The target is a DUF2116 family Zn-ribbon domain-containing protein from Panacibacter ginsenosidivorans, represented by this sequence: MLENNKPHSCWNCGKTLAGRSDKKYCDDNCRNEYFNRQKETERKEIRAIDLALKRNRRILKALFKEEKDTYVKEKVLQEKGFVFNYHTHHTITKAKQDEYLFCYDYGYRKTDEGVYRIIKAFA

The starting binder is an antibody Fv: VH: QVQLVQSGAEVKKPGASVKVSCKASGYTFTYETSSWVRQAPGQGIEWMGWIVEEVEATNYAQKVQGRVTMTTDRSTSTAYMDLRSLRSDDTAVYYCARRHEGRGGEDTDSYYMYVWGQGTTVTVSS VL: DVVMTQSPLSLPVTLGQPASISCRSSQSLVGRNGRSSLNWFQQRPGQSPRRLIYKASIRDSGVPDRFSGSGSGTDFTLKISRVEAEDVGFYYCMQSKYLTKTFGGGTKVEIK

A model of the two together, with the target as the first chain:
């Protein structure tokens, strides 16, 4: 026995459903459209993180100086909108055990003086 | 190999100023932070502050805040510590120390040096 | 400011015997990589300080392996496995995690 005395609606289009109370979609088209929107939402969330990581990389690249070592105050990174928690990976140097956080091919490390060193990964 | 050579001993009266220099022999490294400490006779080590030349950042110990100025001259590889309004309890040996960083990045074999000067005796007496 | 407390203040030791120096921090010194920003310095009589240990347990180049550092967070120990005559002097811990650096009060190591 199914409880069929409550109105129920297609999860995709909102139309009133006929038939079994466990029916969720009008047809295969509505089902496919619903799942495609769920996948789009997931893609948007992942893309937002990816864009934040790429923005961080762009900031590091713009500050990086090819001809000399690059050090910047934390305030400079903050003012440019750098998100310190977003990085793709980290490395720990062998000799000094210093941790560098990387946004793809550009890394950053906070020195003991609170200044950030920016580096480019070697190929 | 880097060595730090400090200026010679100084005798000052209360209320005067002293400027201690710290010159690095050899080549400038990629990152330089100059730190200053002092050691009163028979006492432990007291941190006074640091300066980072590349970004012109300083941080001074609270006890000397307002009386100390730390500067660098990159053209001569020299750091300076200027302590004003001297008191008898400023009598100490003043040391500079520099921290150098080697080449950075993943899998680097960087060699950090924490190099100390020989010390500068400053005596404040009436 | 972070308070660094060393004990003992004076440590007479018999040659060839071990020595152990304690350092306690009023705040945690742990960094993101799980290492603590705790340094040990040696000052022989009449000499400038010399760093022995950094990041709690890493020996500087040229420091004999009889020196070892241990601990994490707030409690740290410097050990000398077999004291030699050249080890006489003062030993200081220093925290470098925070912008304002602070030293411990020092421990005098001397031969009995």
């Amino acid at each position: 026995m199914l409880e069929n005395n409550k109105p129920h609606s297609c999860w995709n289009c909102g139309k009133t459903l006929a038939g079994r109370s466990d029916k969720k979609y009008c047809d295969d088209n509505c089902r496919n459209e619903y799942f495609n929107r769920q996948k789009e939402t997931e893609r948007k969330e992942i893309r937002a993180i990816d864009l934040a990581l790429k923005r961080n990389r762009r900031i590091l690249k713009a500050l990086f100086k090819e001809e000399k070592d690059t050090y910047v105050k934390e305030k400079v990174l903050q003012e440019k909108g750098f998100v310190f928690n977003y990085h793709t990976h980290h490395t720990i140097t062998k000799a000094k055990q210093d941790e560098y956080l990387f946004c793809y091919d550009y890394g950053y490390r906070k020195t003991d003086e609170g200044v950030y060193r920016i580096i480019k990964a070697f190929a | 190999q880097v060595q730090l050579v400090q200026s010679g001993a100084e005798v000052k009266k209360p209320g005067a100023s002293v400027k201690v220099s710290c010159k690095a022999s050899g080549y400038t490294f990629t990152y330089e932070t100059s730190s200053w400490v002092r050691q009163a006779p028979g006492q432990g080590i007291e941190w006074m502050g640091w300066i980072v030349e590349e970004v012109e950042a300083t941080n001074y110990a609270q006890k000397v805040q307002g009386r100390v100025t730390m500067t660098t001259d990159r053209s001569t590889s020299t750091a300076y510590m200027d302590l004003r309004s001297l008191r008898s309890d400023d009598t100490a040996v003043y040391y500079c120390a520099r921290r150098h960083e080697g080449r950075g990045g993943e899998d680097t074999d960087s060699y950090y040096m924490y190099v100390w000067g020989q010390g500068t005796t400053v005596t404040v007496s009436s | 400011d972070v308070v660094m407390t060393q004990s003992p203040l004076s440590l007479p030791v018999t040659l060839g015997q071990p020595a152990s120096i304690s350092c306690r921090s009023s705040q945690s010194l742990v960094g993101r990589n799980g290492r603590s920003s705790l340094n040990w310095f040696q000052q022989r009589p009449g000499q400038s300080p010399r760093r022995l240990i950094y990041k709690a347990s890493i020996r500087d180049s040229g420091v004999p392996d009889r020196f070892s550092g241990s601990g994490s967070g707030t409690d740290f120990t410097l050990k000398i496995s077999r004291v030699e005559a050249e080890d006489v002097g003062f030993y200081y811990c220093m925290q470098s995690k925070y912008l304002t650096k602070t030293f411990g009060g020092g421990t005098k190591v001397e031969i009995k």

The site comprises strand residues, including Y71, Q97 to L101, R109, T111, V115, R117 and I119, and loops bearing D69, K73, H87, K94 to K96, D112 and E113. Binder residues are prefixed HC (heavy chain) or LC (light chain), and unprefixed residues belong to the target. Numbering is sequential along each chain. All structures are modelled, and every effect on binding is a prediction rather than a measurement. The starting Fv, which has no reliable pose on the target, is the first lead.

HC T33V/LC I58L probably improves binding by a large margin, and becomes the current lead. A defined complex emerges, with HC V33 in CDR-H1 against E113 and LC L58 in CDR-L2 against Q97. Both may suit the aliphatic stems of these polar side chains, although their contributions cannot be separated.

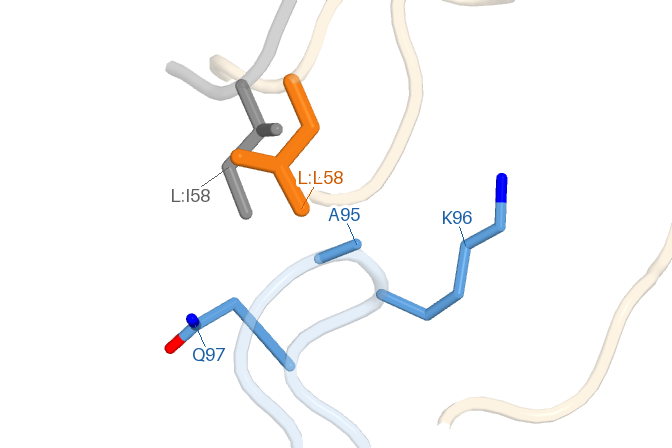
LC I58L is shown near A95, K96 and Q97, with the old side chain gray, the new one orange and target residues blue. In every panel, a dashed line is a polar contact in that particular model; the description keeps to bonds found in a majority of the models.

When HC A57W/G104D is introduced, predicted affinity falls. In CDR-H2, HC W57 rests against K73, which alanine only grazed, while in CDR-H3, HC D104 turns a marginal contact with R117 into a salt bridge. These gains may be outweighed by lost hydrogen bonds from LC R32 to H87 and LC S96 to D112.

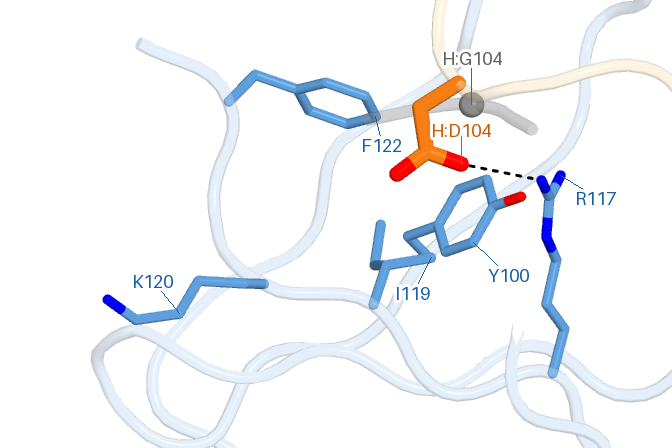
HC G104D is shown with R117, I119 and F122.

Modelled with the target, HC Y31D/D109E appears a much weaker binder and has no dependable pose. In the current lead, HC Y31 lies against Y71, T111 and V115 and hydrogen-bonds to T111 and E113, while HC D109 bonds to the backbone of A95 and K96. Aspartate probably cannot replace the ring, and the longer glutamate may misplace its carboxylate.

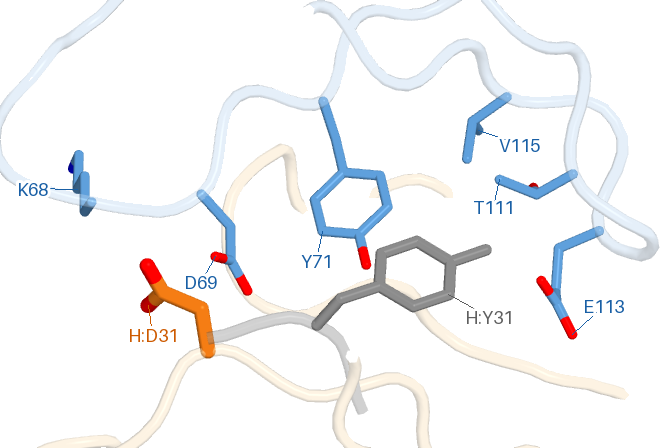
HC Y31D is shown with Y71, T111, E113 and V115.

The computed change in binding for HC D109Y/Y112I is a decrease. Within CDR-H3, HC I112 preserves packing against K96, but HC Y109 gives up the aspartate's backbone hydrogen bonds and finds no stable partner. Light-chain contacts with H87, E99 and D112 also disappear.

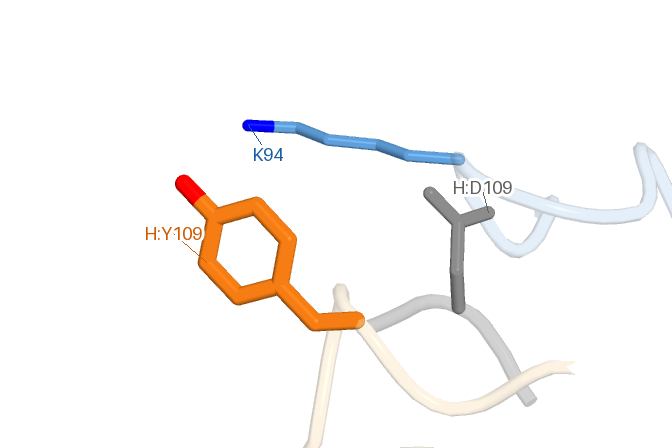
HC D109Y is shown near K94, with the old binder superposed on the new pose.

LC Y54N/L99Y is predicted to lower affinity. Framework residue LC Y54 only brushed A95 and K96, and asparagine makes no lasting contact. In CDR-L3, LC Y99 extends the leucine's E113 contact to G114, but hydrogen bonds to H87, D112 and the Q97 backbone are lost, suggesting a shifted light chain.

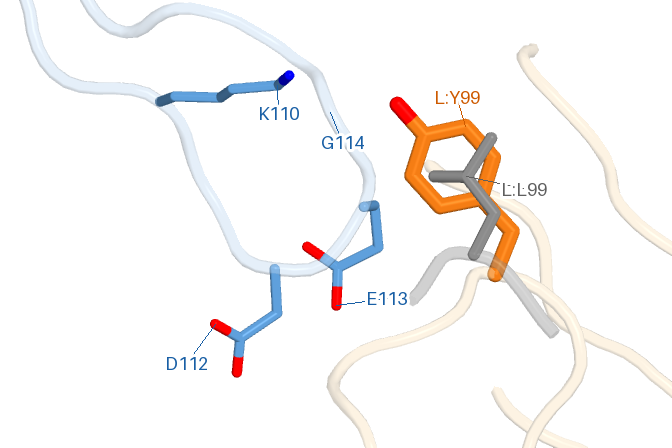
LC L99Y is shown with D112, E113 and G114.

Under HC V55F/G105V, expected affinity goes up, and both mutations are carried forward. HC F55 in CDR-H2 meets the same Y71, V72, K73 and V115 patch as valine, while HC V105 in CDR-H3 packs against I119, which glycine scarcely reached. Greater nonpolar burial plausibly offsets the lost hydrogen bond between LC S96 and D112.

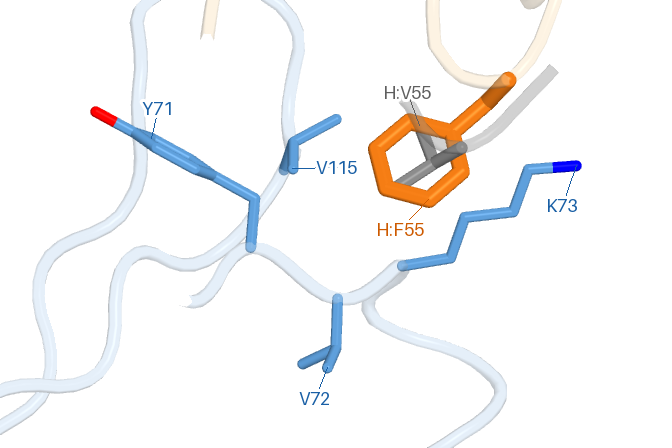
HC V55F is shown with Y71, V72, K73 and V115.

HC E32Y/LC L99K probably impairs binding severely. HC E32 had no persistent partner, whereas the tyrosine engages Y71, T111, E113 and V115. These are already the partners of HC Y31, which loses its T111 packing, so the rings may compete. LC K99 abandons the leucine's E113 contact, LC N33 stops packing against E99, and LC K101 loses its bond to the D112 backbone.

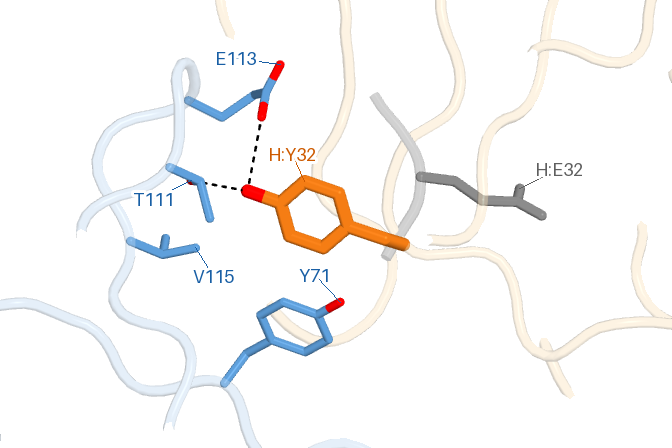
HC E32Y is shown with Y71, T111, E113 and V115.

When HC Y31R/LC L99N enters the binder, predicted affinity falls sharply, and no credible pose remains. The mutations remove the ring beside Y71 and V115 and the leucine against E113. Flexible arginine and polar asparagine presumably reproduce that packing poorly, though either could dominate the loss.

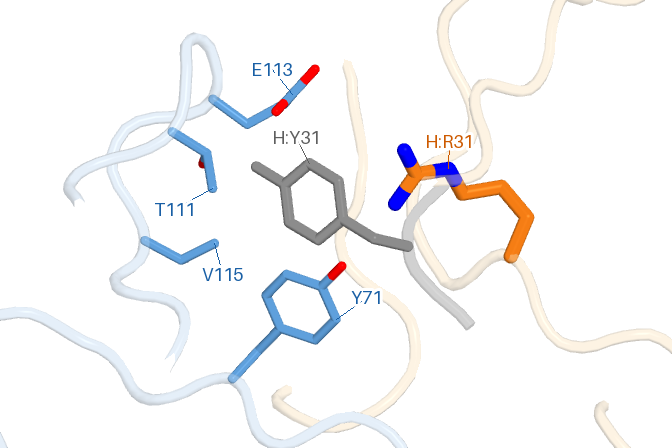
HC Y31R is shown with Y71, T111, E113 and V115.

In the model, HC V33F/HC Y112D/LC Y54R seems a far weaker binder, with no settled placement. Phenylalanine may crowd E113 where valine fitted, aspartate removes a ring from K96, and arginine brings positive charge to a position that skirted the same lysine.

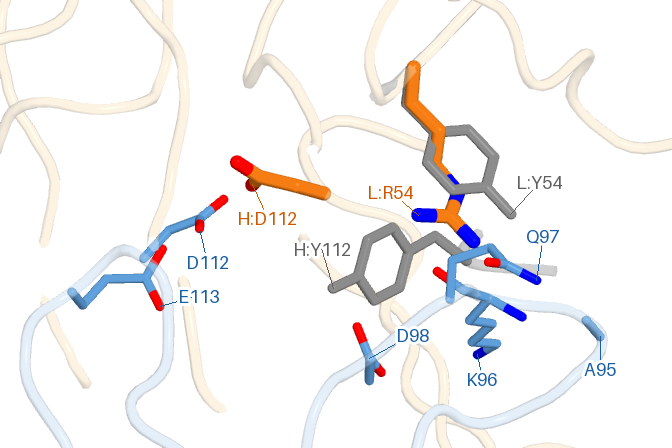
HC Y112D/LC Y54R is shown near A95 to D98, with the mutant superposed on the earlier pose.

For HC R99H/LC K55E, the computed change is a large decrease in binding, and the pose becomes uncertain. In the current lead, HC R99 in CDR-H3 forms a salt bridge with E113, while LC K55 in CDR-L2 pairs with D98 and bonds to the backbone of K96 and Q97. Histidine is shorter and mostly neutral, and glutamate would likely repel D98.

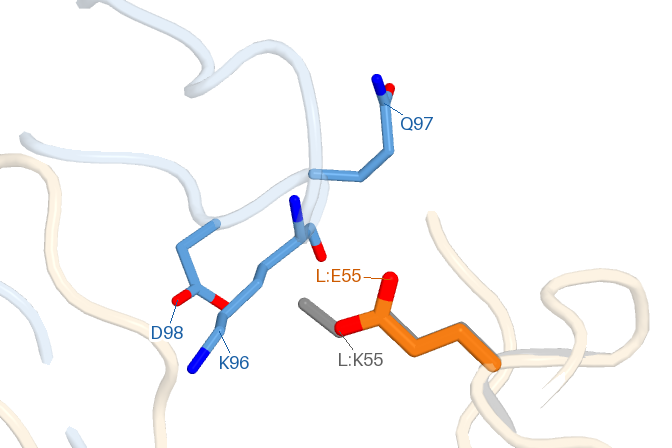
LC K55E is shown with K96, Q97 and D98, with the mutant superposed on the earlier pose.

HC R103F/LC L58N is predicted to lower affinity greatly. HC F103, like the arginine, only skims D69 and R117. LC N58 loosens the leucine's contact with Q97, and HC T30 loses a hydrogen bond to D69. These modest changes do not fully explain so large an effect.

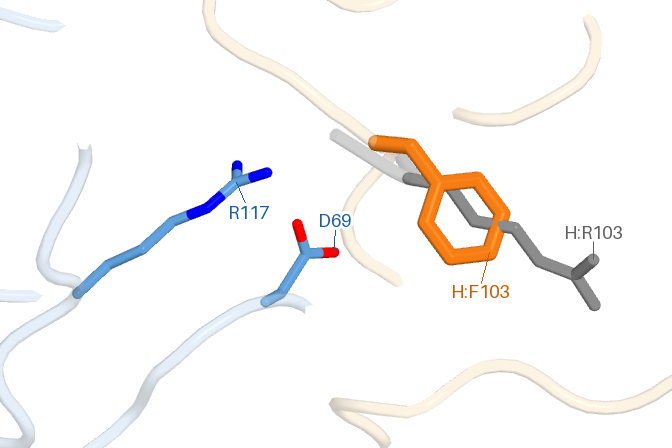
HC R103F is shown with D69 and R117.

Under HC R99D/LC L99I, expected affinity goes down steeply, leaving no trustworthy pose. Reversing the charge of a salt-bridge partner of E113 is the likelier cause, although β-branched isoleucine may also disturb the leucine's packing against that glutamate.

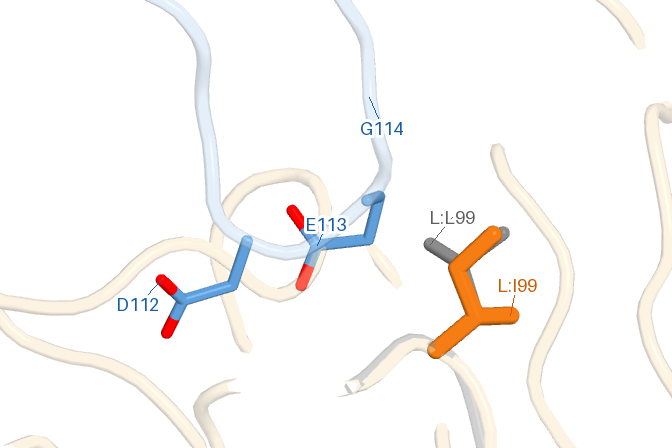
LC L99I is shown with D112, E113 and G114, with the mutant superposed on the earlier pose.

HC S110T/LC Y54F probably makes little difference to binding, and is not retained. HC T110 loses the serine's faint contact with K96, while LC F54 packs more closely against that lysine than tyrosine did. LC N33 also loses its bond to the Q97 backbone, so gains and losses may cancel.

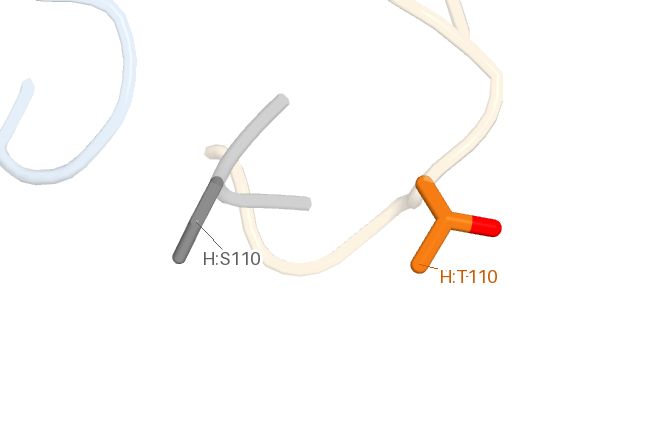
HC S110T is shown with the old binder superposed on the new pose and no target residue near enough to draw.

When HC E54Q/LC S96T/LC K101R is introduced, predicted affinity rises, and this mutant becomes the current lead. In CDR-L3, LC T96 packs against and hydrogen-bonds to D112, which serine hardly contacted. LC R101 keeps the lysine's bond to the D112 backbone, adding packing there and a salt bridge with E113. HC Q54 remains at the edge of Y71. A closer grip on the acidic loop is the plausible explanation, though no mutation is tested alone.

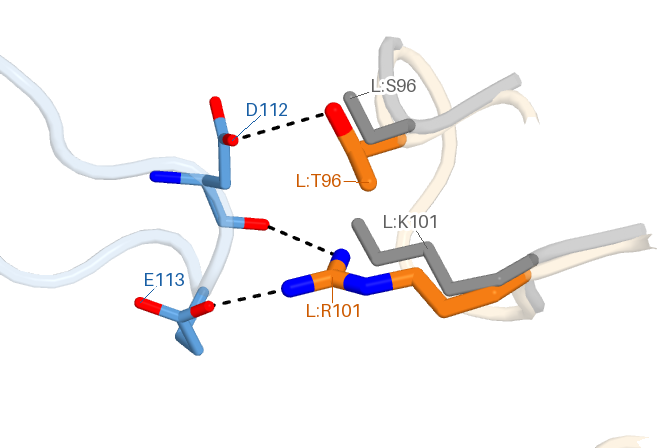
LC S96T/K101R is shown with D112 and E113.

Modelled in the complex, HC Y111F/LC N33I seems to bind about as well as the current lead, which stays in place. HC F111 retains the K96 contact, suggesting that the hydroxyl is dispensable. In CDR-L1, LC I33 still meets E99 and trades a bond to the Q97 backbone for packing against I92.

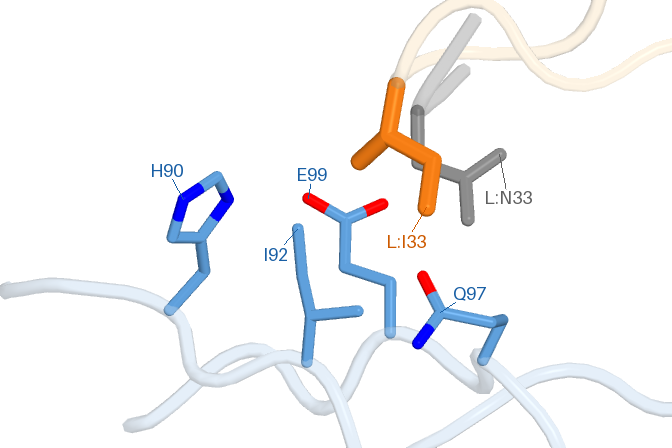
LC N33I is shown with I92, Q97 and E99.

The computed effect of HC V52F/G104Y is a large decrease in binding. HC F52 reaches beyond the valine's partner, E113, to Y71 and V115, and HC Y104 meets F122 where glycine grazed D69 and R117. However, HC Y31 loses its Y71 packing and T111 hydrogen bond, and HC T30 no longer packs against D69. HC E32 now contacts Y71 but lies near D69, and HC E101 approaches D98. The added bulk appears to displace CDR-H1 and bring like charges together.

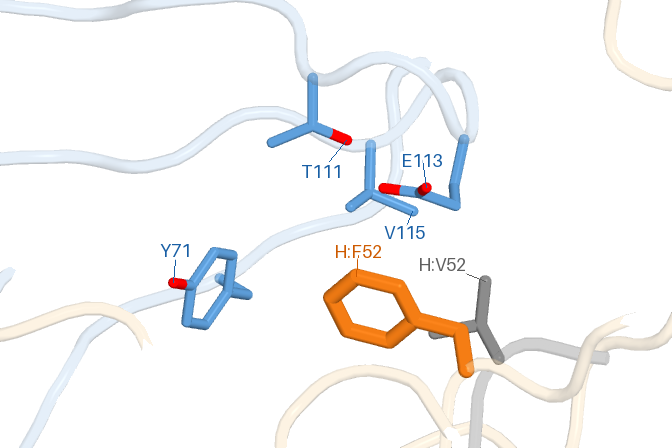
HC V52F is shown with Y71, T111, E113 and V115.

The best design overall combines HC T33V/E54Q/V55F/G105V with LC I58L/S96T/K101R. It has a confidently modelled interface and is predicted to bind far better than the starting Fv: VH: QVQLVQSGAEVKKPGASVKVSCKASGYTFTYEVSSWVRQAPGQGIEWMGWIVEQFEATNYAQKVQGRVTMTTDRSTSTAYMDLRSLRSDDTAVYYCARRHEGRGVEDTDSYYMYVWGQGTTVTVSS VL: DVVMTQSPLSLPVTLGQPASISCRSSQSLVGRNGRSSLNWFQQRPGQSPRRLIYKASLRDSGVPDRFSGSGSGTDFTLKISRVEAEDVGFYYCMQTKYLTRTFGGGTKVEIK

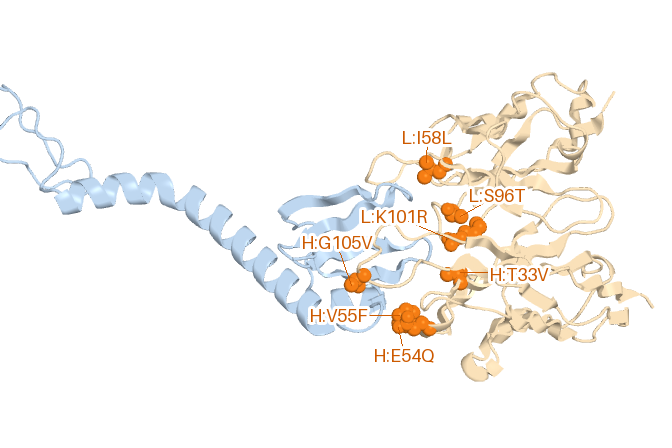
The final complex is shown with the target pale blue, the binder pale orange and side chains that differ from the start as orange spheres.

The predictions favor a binder that surrounds the acidic D112–E113 loop with positive charge from HC R99 and LC R101, a hydrogen bond from LC T96, and nonpolar packing from HC V33, HC W50, HC V52 and LC L99. The neighbouring Y71–V115 surface suits aromatic rings at HC 31 and HC 55, while I119 and Q97 suit aliphatic side chains at HC 105 and LC 58. Along A95 to D98, the models favor backbone hydrogen bonds from HC D109 and LC K55, with rings at HC 111 and HC 112 against K96. Complementary charges complete the interface, pairing LC K55 with D98, LC R32 with E99, and HC E101 with R109 and R117.

Because the mutations come in combinations, the individual liabilities remain inferences. The predictions nevertheless argue against replacing HC Y31, removing the positive charges facing E113 and D98, or adding bulk at HC 32, HC 33, HC 52 or HC 104. A new local contact is seldom favored when it costs several established ones elsewhere.